Researcher: The target is the C6 domain-containing protein from Steinernema, and the binder is a 67-residue minibinder.
Target sequence: MFLAPALLLLLFSKTGFGCIATKNTPGPVAPTKCNQCGDNIRKHETPEDGVPRKAIERDERRQGADGCNRRVIGCDGVPNAQDLFLQWNLMEAGTTRVEGQFDRVDQELECDAQGRWTILREKEKIPITDVECMSV
Starting binder sequence: DIEELAGMSPEERKAAIKDILRGIYYILLKIISEAADELSRKERREIVRLIRETAQRLHKAVDELPQ

Predicted complex (target, then binder):
């Protein structure tokens, strides 16, 4: 009989009764890039190209409870707005709009393991490269 | 409103035309966003790219109109 099997069983009983977490909580941190997202979202803010745009008024970062970064991008509607939305990746990643609310709109983005800002759309995290605010 | 246009300077008329073009651009984007389930993501991107390029060309053409 080897002492190694008994020692291994004792280690398992100290770390959790009948359950070992799949997370490497006590082990070395293998860095994901989820806290390494940069400023790599192009903001289409200038009206010079004949496109009606609103400036991006909010672009705020925070760290989420999971240690991965979050970003909030938002803009305000024009006075007496009839519509307000953010569009993503030239409409490729759709829009963010709040029904019946045209004074402000905000979208939270999540930094993924590859260091890309993403938006969750229909169970898919879509990498974001471009944002534009539209209000009329 | 033709009567309002006739009373404008050339610069004011160009600005009014640009406002109309920007309104058309907005309407086109709204239509694309509301019909998104009928278009692929790549098709939406390509249509929006074309609309933006066209809007830029029209905007430049308005700037080049004679005084």
């Amino acid at each position: 009989m080897f002492l190694a099997p008994a020692l291994l069983l004792l280690l398992f009983s100290k770390t959790g009764f009948g359950c070992i977490a799949t997370k490497n909580t006590p082990g070395p941190v293998a860095p994901t890039k989820c806290n390494q997202c940069g400023d790599n979202i192009r903001k289409h803010e200038t009206p010079e190209d004949g496109v009606p745009r609103k400036a991006i008024e909010r672009d705020e970062r925070r760290q989420g409870a999971d240690g991965c970064n979050r970003r909030v991008i938002g803009c305000d509607g024009v006075p007496n707005a009839q519509d307000l939305f953010l569009q993503w990746n030239l409409m490729e990643a759709g829009t963010t709009r709040v029904e019946g609310q045209f004074d402000r709109v905000d979208q939270e983005l999540e930094c993924d393991a590859q260091g890309r800002w993403t938006i969750l759309r229909e169970k898919e995290k879509i990498p974001i490269t471009d944002v534009e605010c539209m209000s009329v | 409103d033709i009567e309002e246009l006739a009373g404008m300077s050339p610069e004011e008329r160009k600005a009014a035309i640009k406002d109309i073009l920007r309104g058309i651009y907005y309407i086109l984007l709204k239509i694309i966003s509301e019909a998104a389930d009928e278009l692929s993501r790549k098709e939406r991107r390509e249509i929006v790219r074309l609309i933006r390029e066209t809007a830029q060309r029209l905007h430049k053409a308005v700037d080049e109109l004679p005084q």
Every structure and every binding effect we discuss is computed from a model of the interface, not measured. The starting design is the first reference. Step one is Y26M, on the binder's helix 2. Which describes the variant better: a stronger binder than the reference, or a weaker one?

Modeller: A stronger binder, by a large predicted margin, so Met26 is carried forward. Tyr26 hydrogen-bonds to the target's Asp83 and touches Phe85, Met134 and Val136. Met26 gives up that hydrogen bond, keeps all four neighbours and adds Pro52 and Ser135. A flexible, nonpolar side chain probably suits this largely greasy patch better than a phenol.

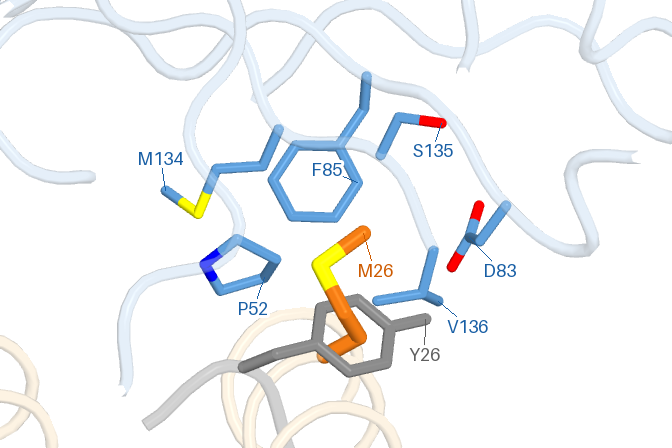
Y26M in close-up, with the old side chain gray, the new one orange, and target residues Pro52, Asp83, Phe85, Met134, Ser135 and Val136 blue. Throughout, dashed lines are the polar contacts of just the one model drawn; the text follows the consensus of the predictions, so the two can differ.

Researcher: The next step joins two substitutions, L29I on helix 2 and A55G on helix 3. Would L29I/A55G tighten or loosen the grip on the target?

Modeller: Loosen it, plainly, in the predictions; the reference stays. Leu29 reaches Phe85, Met91 and Met134 on the target, while Ile29 loses Met134. Ala55 rests on Gly50, and Gly55 has no side chain to do so. Lost nonpolar contact is the likely reason, though the two changes can't be separated.

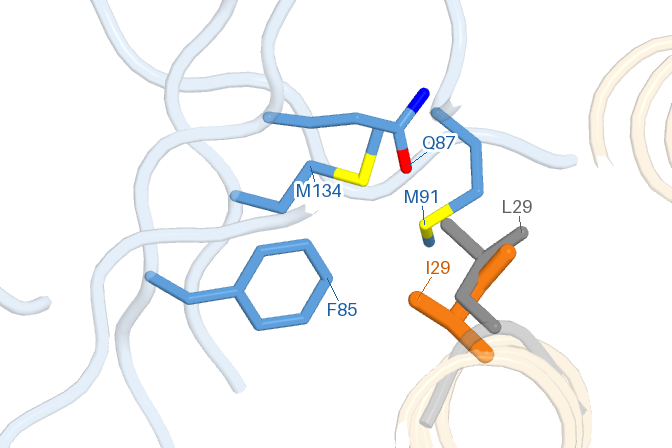
L29I in close-up, with target residues Phe85, Gln87, Met91 and Met134.

Researcher: Now K30R on helix 2 with R41K at the start of helix 3. Is predicted binding worse or better with K30R/R41K?

Modeller: Better, by a plain predicted margin, and both substitutions enter the reference. Lys30 sits against the target's Arg97, a like charge. Arg30 still does, but also forms a salt bridge with Asp83. At 41, lysine keeps the contact with Glu92 but loses arginine's salt bridge to Glu124. The new charge pair at 30 may outweigh the lost one, though the pair was only modelled together.

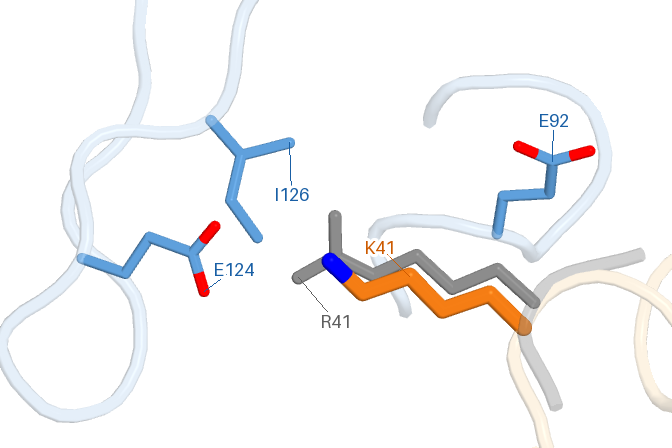
R41K in close-up, with target residues Glu92, Glu124 and Ile126.

Researcher: Back to position 29, this time with a charge: L29K. Favourable or unfavourable for binding?

Modeller: Unfavourable, and strongly so in the predictions; Leu29 stays. Lys29 gains a hydrogen bond to Gln87 and a salt bridge with Glu132, and it still touches Met91 and Met134. What it loses is Phe85. Placing a charge in a mostly nonpolar pocket probably costs more than those polar contacts return.

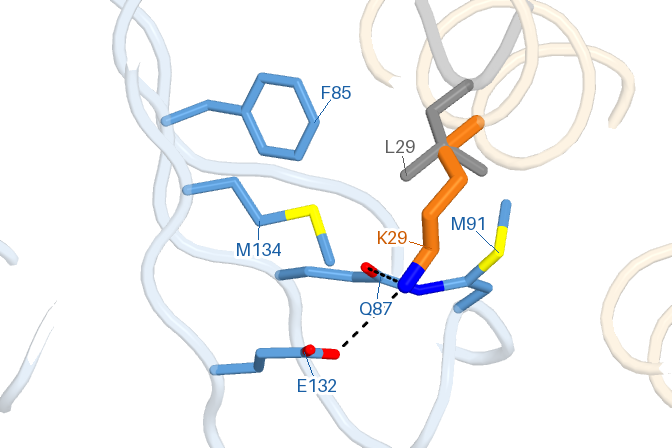
L29K in close-up, with target residues Phe85, Gln87, Met91, Glu132 and Met134.

Researcher: R22W, near the start of helix 2. Before I put it on the order sheet, tell me: does it hurt binding to the target?

Modeller: Yes, predicted binding suffers badly, and Arg22 is kept. The local contacts don't explain it: Arg22 touches only Pro52, whereas Trp22 touches Gly50, Val51 and Pro52 and hydrogen-bonds to the backbone of Gly50. Elsewhere, though, Ser33 loses its hydrogen bond to Thr95, Arg44 its contact with Met91 and Arg45 its contact with Leu90. The bulky ring may disturb the fit beyond its own site.

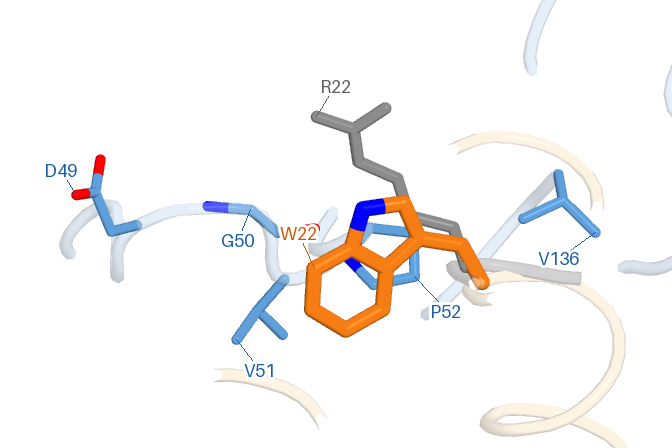
R22W in close-up, with target residues Asp49, Gly50, Val51, Pro52 and Val136.

Researcher: Next is K41L, at the position that changed from arginine to lysine. A stronger binder than the reference, or a weaker one?

Modeller: A much weaker one, as predicted, so Lys41 remains. Leu41 still lies against Glu92, so contact alone isn't the issue. Leucine has no positive charge to offer that acidic residue, which is the likely cost. Arg44 and Arg45 also lose some of their contacts with Met91 and Leu90.

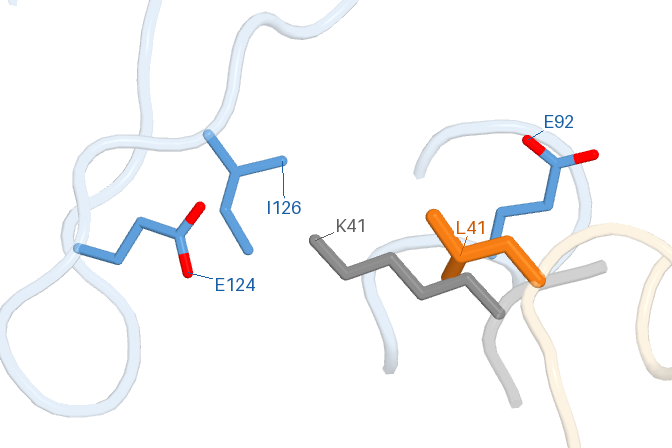
K41L in close-up, with target residues Glu92, Glu124 and Ile126.

Researcher: Two substitutions on helix 3: V48F and A55N. Would V48F/A55N tighten or loosen the grip?

Modeller: Neither; the predicted binding is about the same, and the reference is unchanged. Val48 touches Met91, and Phe48 spreads onto Gln87 and Leu90 as well. Asn55 swaps alanine's contact with Gly50 for a hydrogen bond to that residue's backbone. Meanwhile Ser33 loses Met91 and Arg52 loses Val51. Gains and losses may simply cancel.

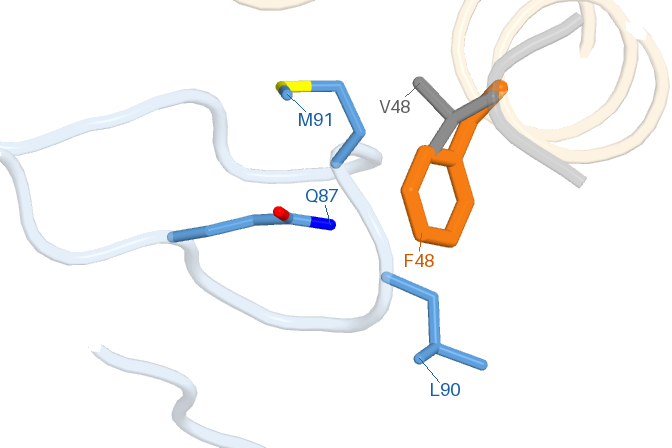
V48F in close-up, with target residues Gln87, Leu90 and Met91.

Researcher: R45M, also on helix 3. Is predicted binding worse or better?

Modeller: Far worse, on the model's account; Arg45 stays. Arg45 makes a salt bridge with Glu92 and rests on Leu90. Met45 keeps only a contact with Glu92. An uncharged side chain can't pair with that acid, which probably accounts for much of the drop.

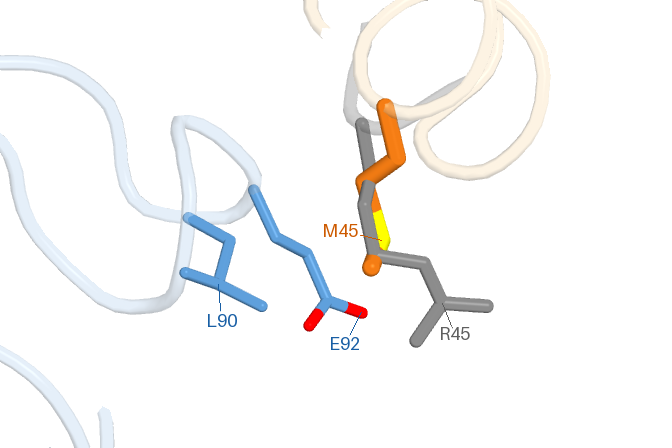
R45M in close-up, with target residues Leu90 and Glu92.

Researcher: Four at once: R30I on helix 2, with K41S, K42F and R45V on helix 3. State whether R30I/K41S/K42F/R45V is favourable or unfavourable.

Modeller: Strongly unfavourable, as computed, and none is adopted. Ile30 gains Phe85 but loses the salt bridge with Asp83. Ser41 and Val45 still touch Glu92, without a charge to offer it, and Val45 also leaves Leu90. Position 42 has no steady target contact either way. Together the four remove four positive charges facing an acidic stretch of target, a likely cause, though no share can be assigned to any one.

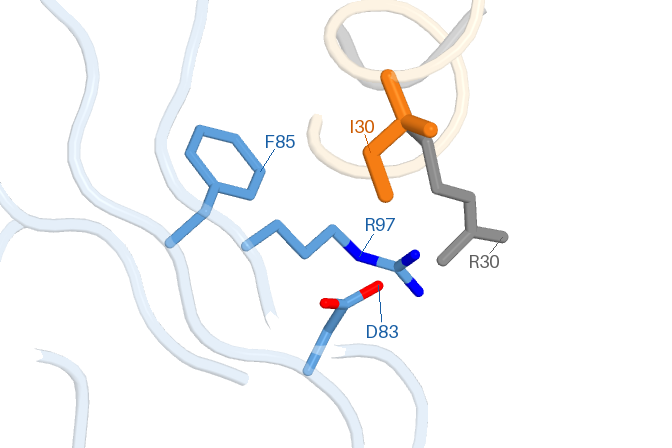
R30I in close-up, with target residues Asp83, Phe85 and Arg97.

Researcher: Y25Q on helix 2 with K41N on helix 3. Before this pair goes on the order sheet: does it hurt binding?

Modeller: Yes, severely, by prediction; the reference holds. Tyr25 touches Val51, Pro52 and Met134, and Lys41 touches Glu92. The variant's complex isn't predicted with confidence, so its new contacts can't be read. Glutamine offers less nonpolar surface and asparagine no charge, and either loss could contribute.

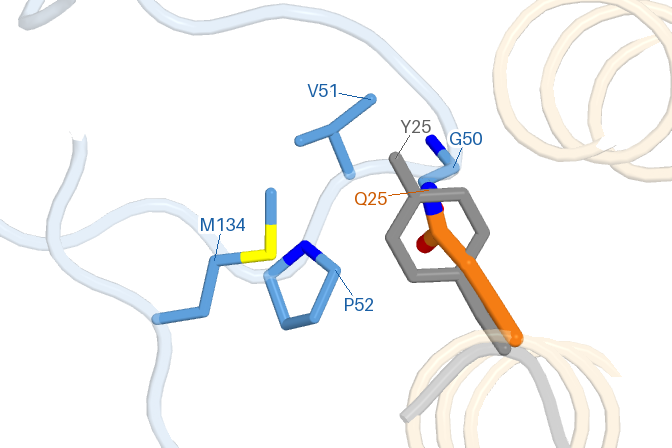
Y25Q in close-up, laid onto the earlier design's pose, with target residues Gly50, Val51, Pro52 and Met134.

Researcher: Position 45 again, with its charge reversed: R45E. Stronger than the reference, or weaker?

Modeller: Much weaker, in the predictions, and Arg45 stays once more. The model settles on no reliable complex, so only the old contacts are informative: Leu90, and the salt bridge with Glu92. Glutamate there would face another acid, and like charges repel, a probable reason for the loss.

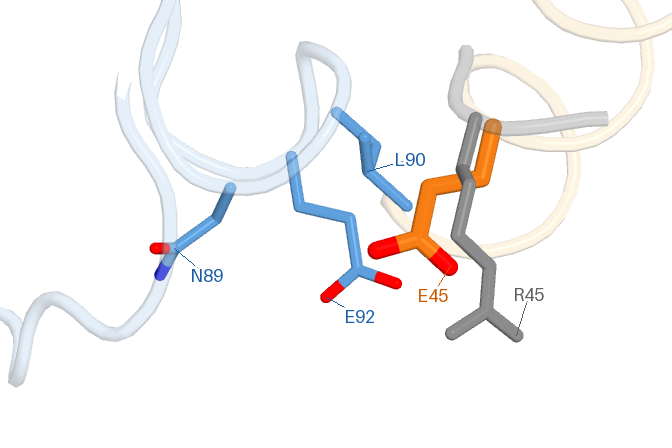
R45E in close-up, laid onto the earlier design's pose, with target residues Asn89, Leu90 and Glu92.

Researcher: Its neighbour next: R44Y. Would it tighten or loosen the grip?

Modeller: Loosen it, by a large predicted margin; Arg44 is retained. The arginine side chain hydrogen-bonds to the backbone of Met91 and Glu92 and rests on Met91. With tyrosine the predicted complex is too uncertain to interpret. Losing a positive charge beside Glu92 may be part of the cost.

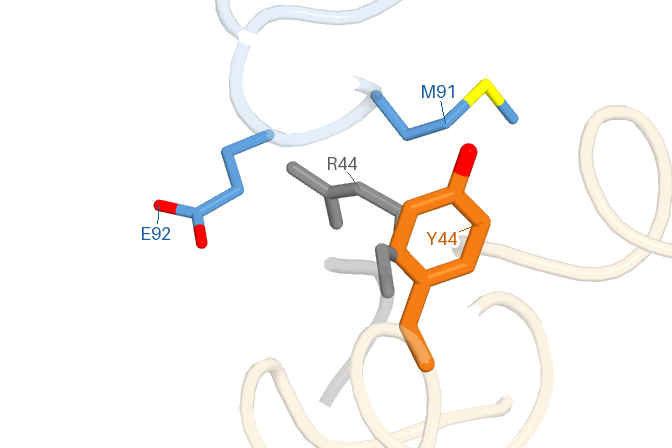
R44Y in close-up, with target residues Met91 and Glu92.

Researcher: Another set of four: L29Y on helix 2, and K41I, R52Y and Q56F on helix 3. Is predicted binding worse or better with L29Y/K41I/R52Y/Q56F?

Modeller: Far worse, as modelled, so the reference is untouched. In it, Leu29 fills the space by Phe85, Met91 and Met134, Lys41 meets Glu92, Arg52 bridges to Glu132, and Gln56 hydrogen-bonds to Glu48. No trustworthy pose emerges for the variant. The set strips two positive charges from a surface facing acids, which plausibly hurts, but the blame can't be divided.

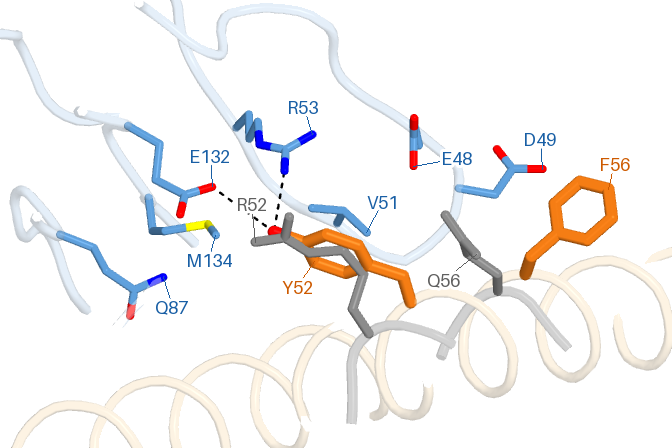
R52Y and Q56F in close-up, with target residues Glu48, Asp49, Val51, Arg53, Gln87, Glu132 and Met134.

Researcher: R22K, L29A and S33I on helix 2, with R52Y on helix 3. Favourable or unfavourable?

Modeller: Strongly unfavourable, according to the predictions; all four are dropped. The reference has Arg22 on Pro52, Leu29 in its nonpolar pocket, Ser33 hydrogen-bonded to Thr95, and Arg52 paired with Glu132. The variant's own contacts can't be read with confidence. Alanine is much smaller than leucine and isoleucine can't replace serine's hydrogen bond, so several losses may add up.

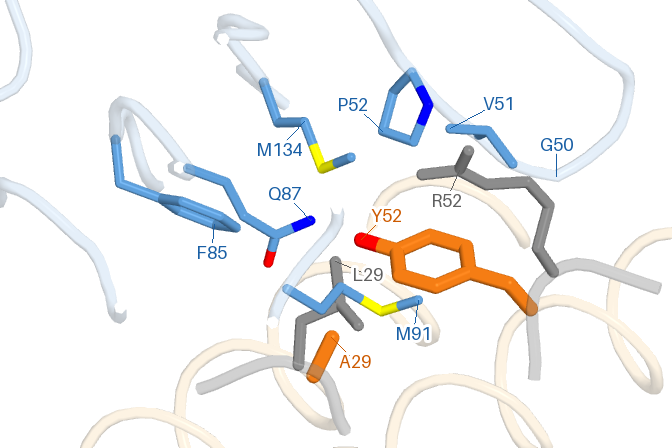
R52Y and L29A in close-up, with target residues Gly50, Val51, Pro52, Phe85, Gln87, Met91 and Met134.

Researcher: G23K and S33D on helix 2, E38V in the loop, and Q56K on helix 3. Before G23K/S33D/E38V/Q56K goes on the order sheet: does it hurt binding?

Modeller: No, it plainly helps, in the predictions, and all four join the reference. Gly23 makes only a marginal contact with Val136, which Lys23 strengthens. Asp33 keeps serine's hydrogen bond to Thr95 and its contact with Met91, and now rests against Thr95 too. Lys56 trades a hydrogen bond to Glu48 for a salt bridge. Position 38 has no steady target contact before or after. The new charge pair at 56 is a likely contributor, but nothing isolates it.

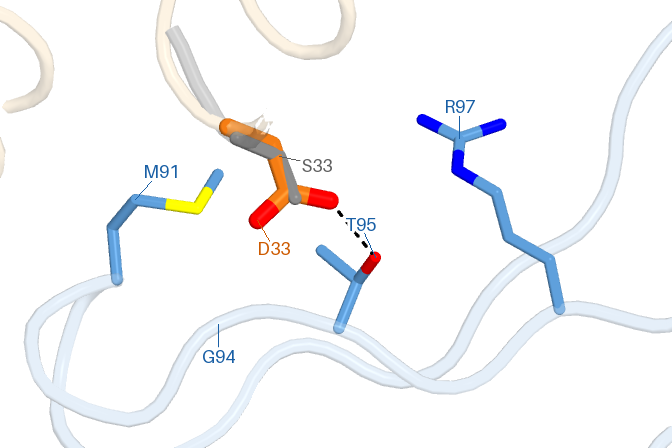
S33D in close-up, with target residues Met91, Gly94, Thr95 and Arg97.

Researcher: R22L on helix 2 with K41E on helix 3. Stronger or weaker than this new reference?

Modeller: Much weaker, by prediction; Arg22 and Lys41 stay. Leu22 holds Pro52 and even adds Val136, so its contacts don't account for the drop. Glu41 loses the steady contact with Glu92, and repulsion between two acids is a reasonable suspect, though the pair was modelled only together.

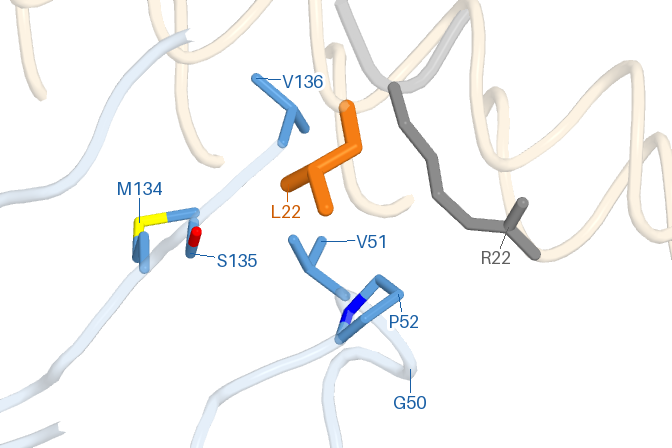
R22L in close-up, with target residues Gly50, Val51, Pro52, Met134, Ser135 and Val136.

Researcher: Position 44 once more, now R44L. Does it tighten or loosen the grip?

Modeller: Loosen it, plainly though not drastically, in the predictions; Arg44 stays. Its side chain hydrogen-bonds to the backbone of Glu92. Leu44 touches Met91 instead, and the nearby contacts of Lys41 with Glu92 and Arg45 with Leu90 disappear. A nonpolar side chain can't replace that hydrogen bond, which probably matters here.

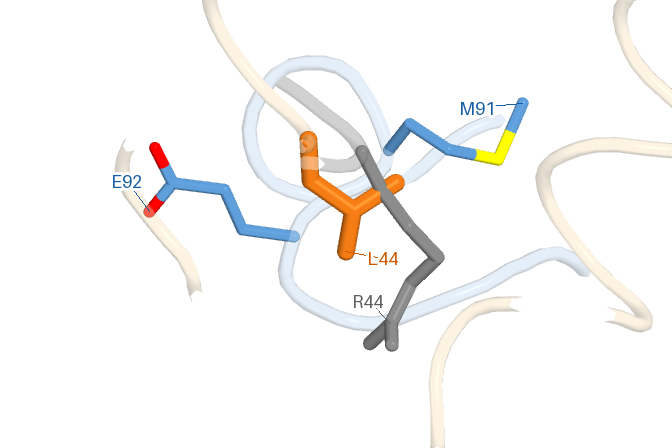
R44L in close-up, with target residues Met91 and Glu92.

Researcher: That was the last step. Which design stands as the best?

Modeller: The one carrying G23K, Y26M, K30R, S33D, E38V, R41K and Q56K. It is predicted to bind far better than the starting design, with a confidently modelled interface.
Final binder sequence: DIEELAGMSPEERKAAIKDILRKIYMILLRIIDEAADVLSKKERREIVRLIRETAKRLHKAVDELPQ

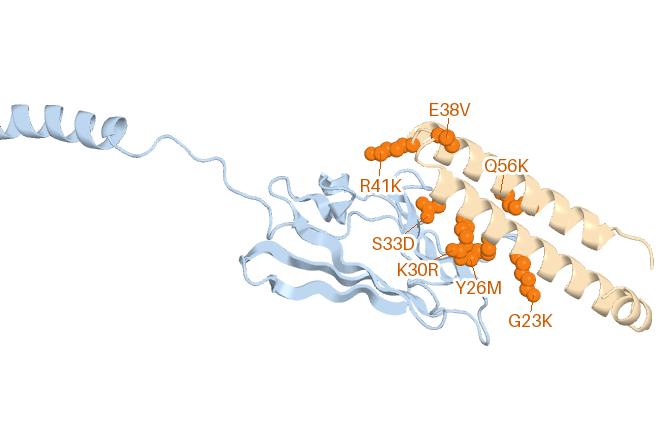
The whole final complex, with the target pale blue, the binder pale orange, and side chains that differ from the start as orange spheres.

Researcher: So what does this target want from a binder?

Modeller: The predictions favor a nonpolar core on helix 2 flanked by positive charge. Met26 and Leu29 carry the core against Phe85, Met91, Met134 and Val136. Methionine at 26 has the clearest support, since it was modelled alone. At 29, keep leucine: lysine alone is predicted to be far worse, and isoleucine, tyrosine and alanine all appear in losing combinations. Tyr25 probably belongs to this core too, though its only replacement came with a change at 41.

On helix 3, the target's Glu92 calls for positive side chains. Arg45 is the firmest case, as both methionine and glutamate fail there on their own. Arg44 does better than tyrosine or leucine. At 41, lysine is favored over leucine, and every other uncharged or acidic replacement sits in a losing set. Arg30 facing Asp83 and Lys56 facing Glu48 fit the same pattern, with less certainty because their gains came in company. So do Lys23 and Asp33.

Keep Arg22 as well, although its contacts don't show why. Position 48 looks tolerant, since phenylalanine alongside A55N changes little. Above all, avoid acids or greasy side chains opposite Glu92, and avoid a charge in the pocket around Leu29. More contacts don't guarantee a better prediction: R22W gains several and still loses badly.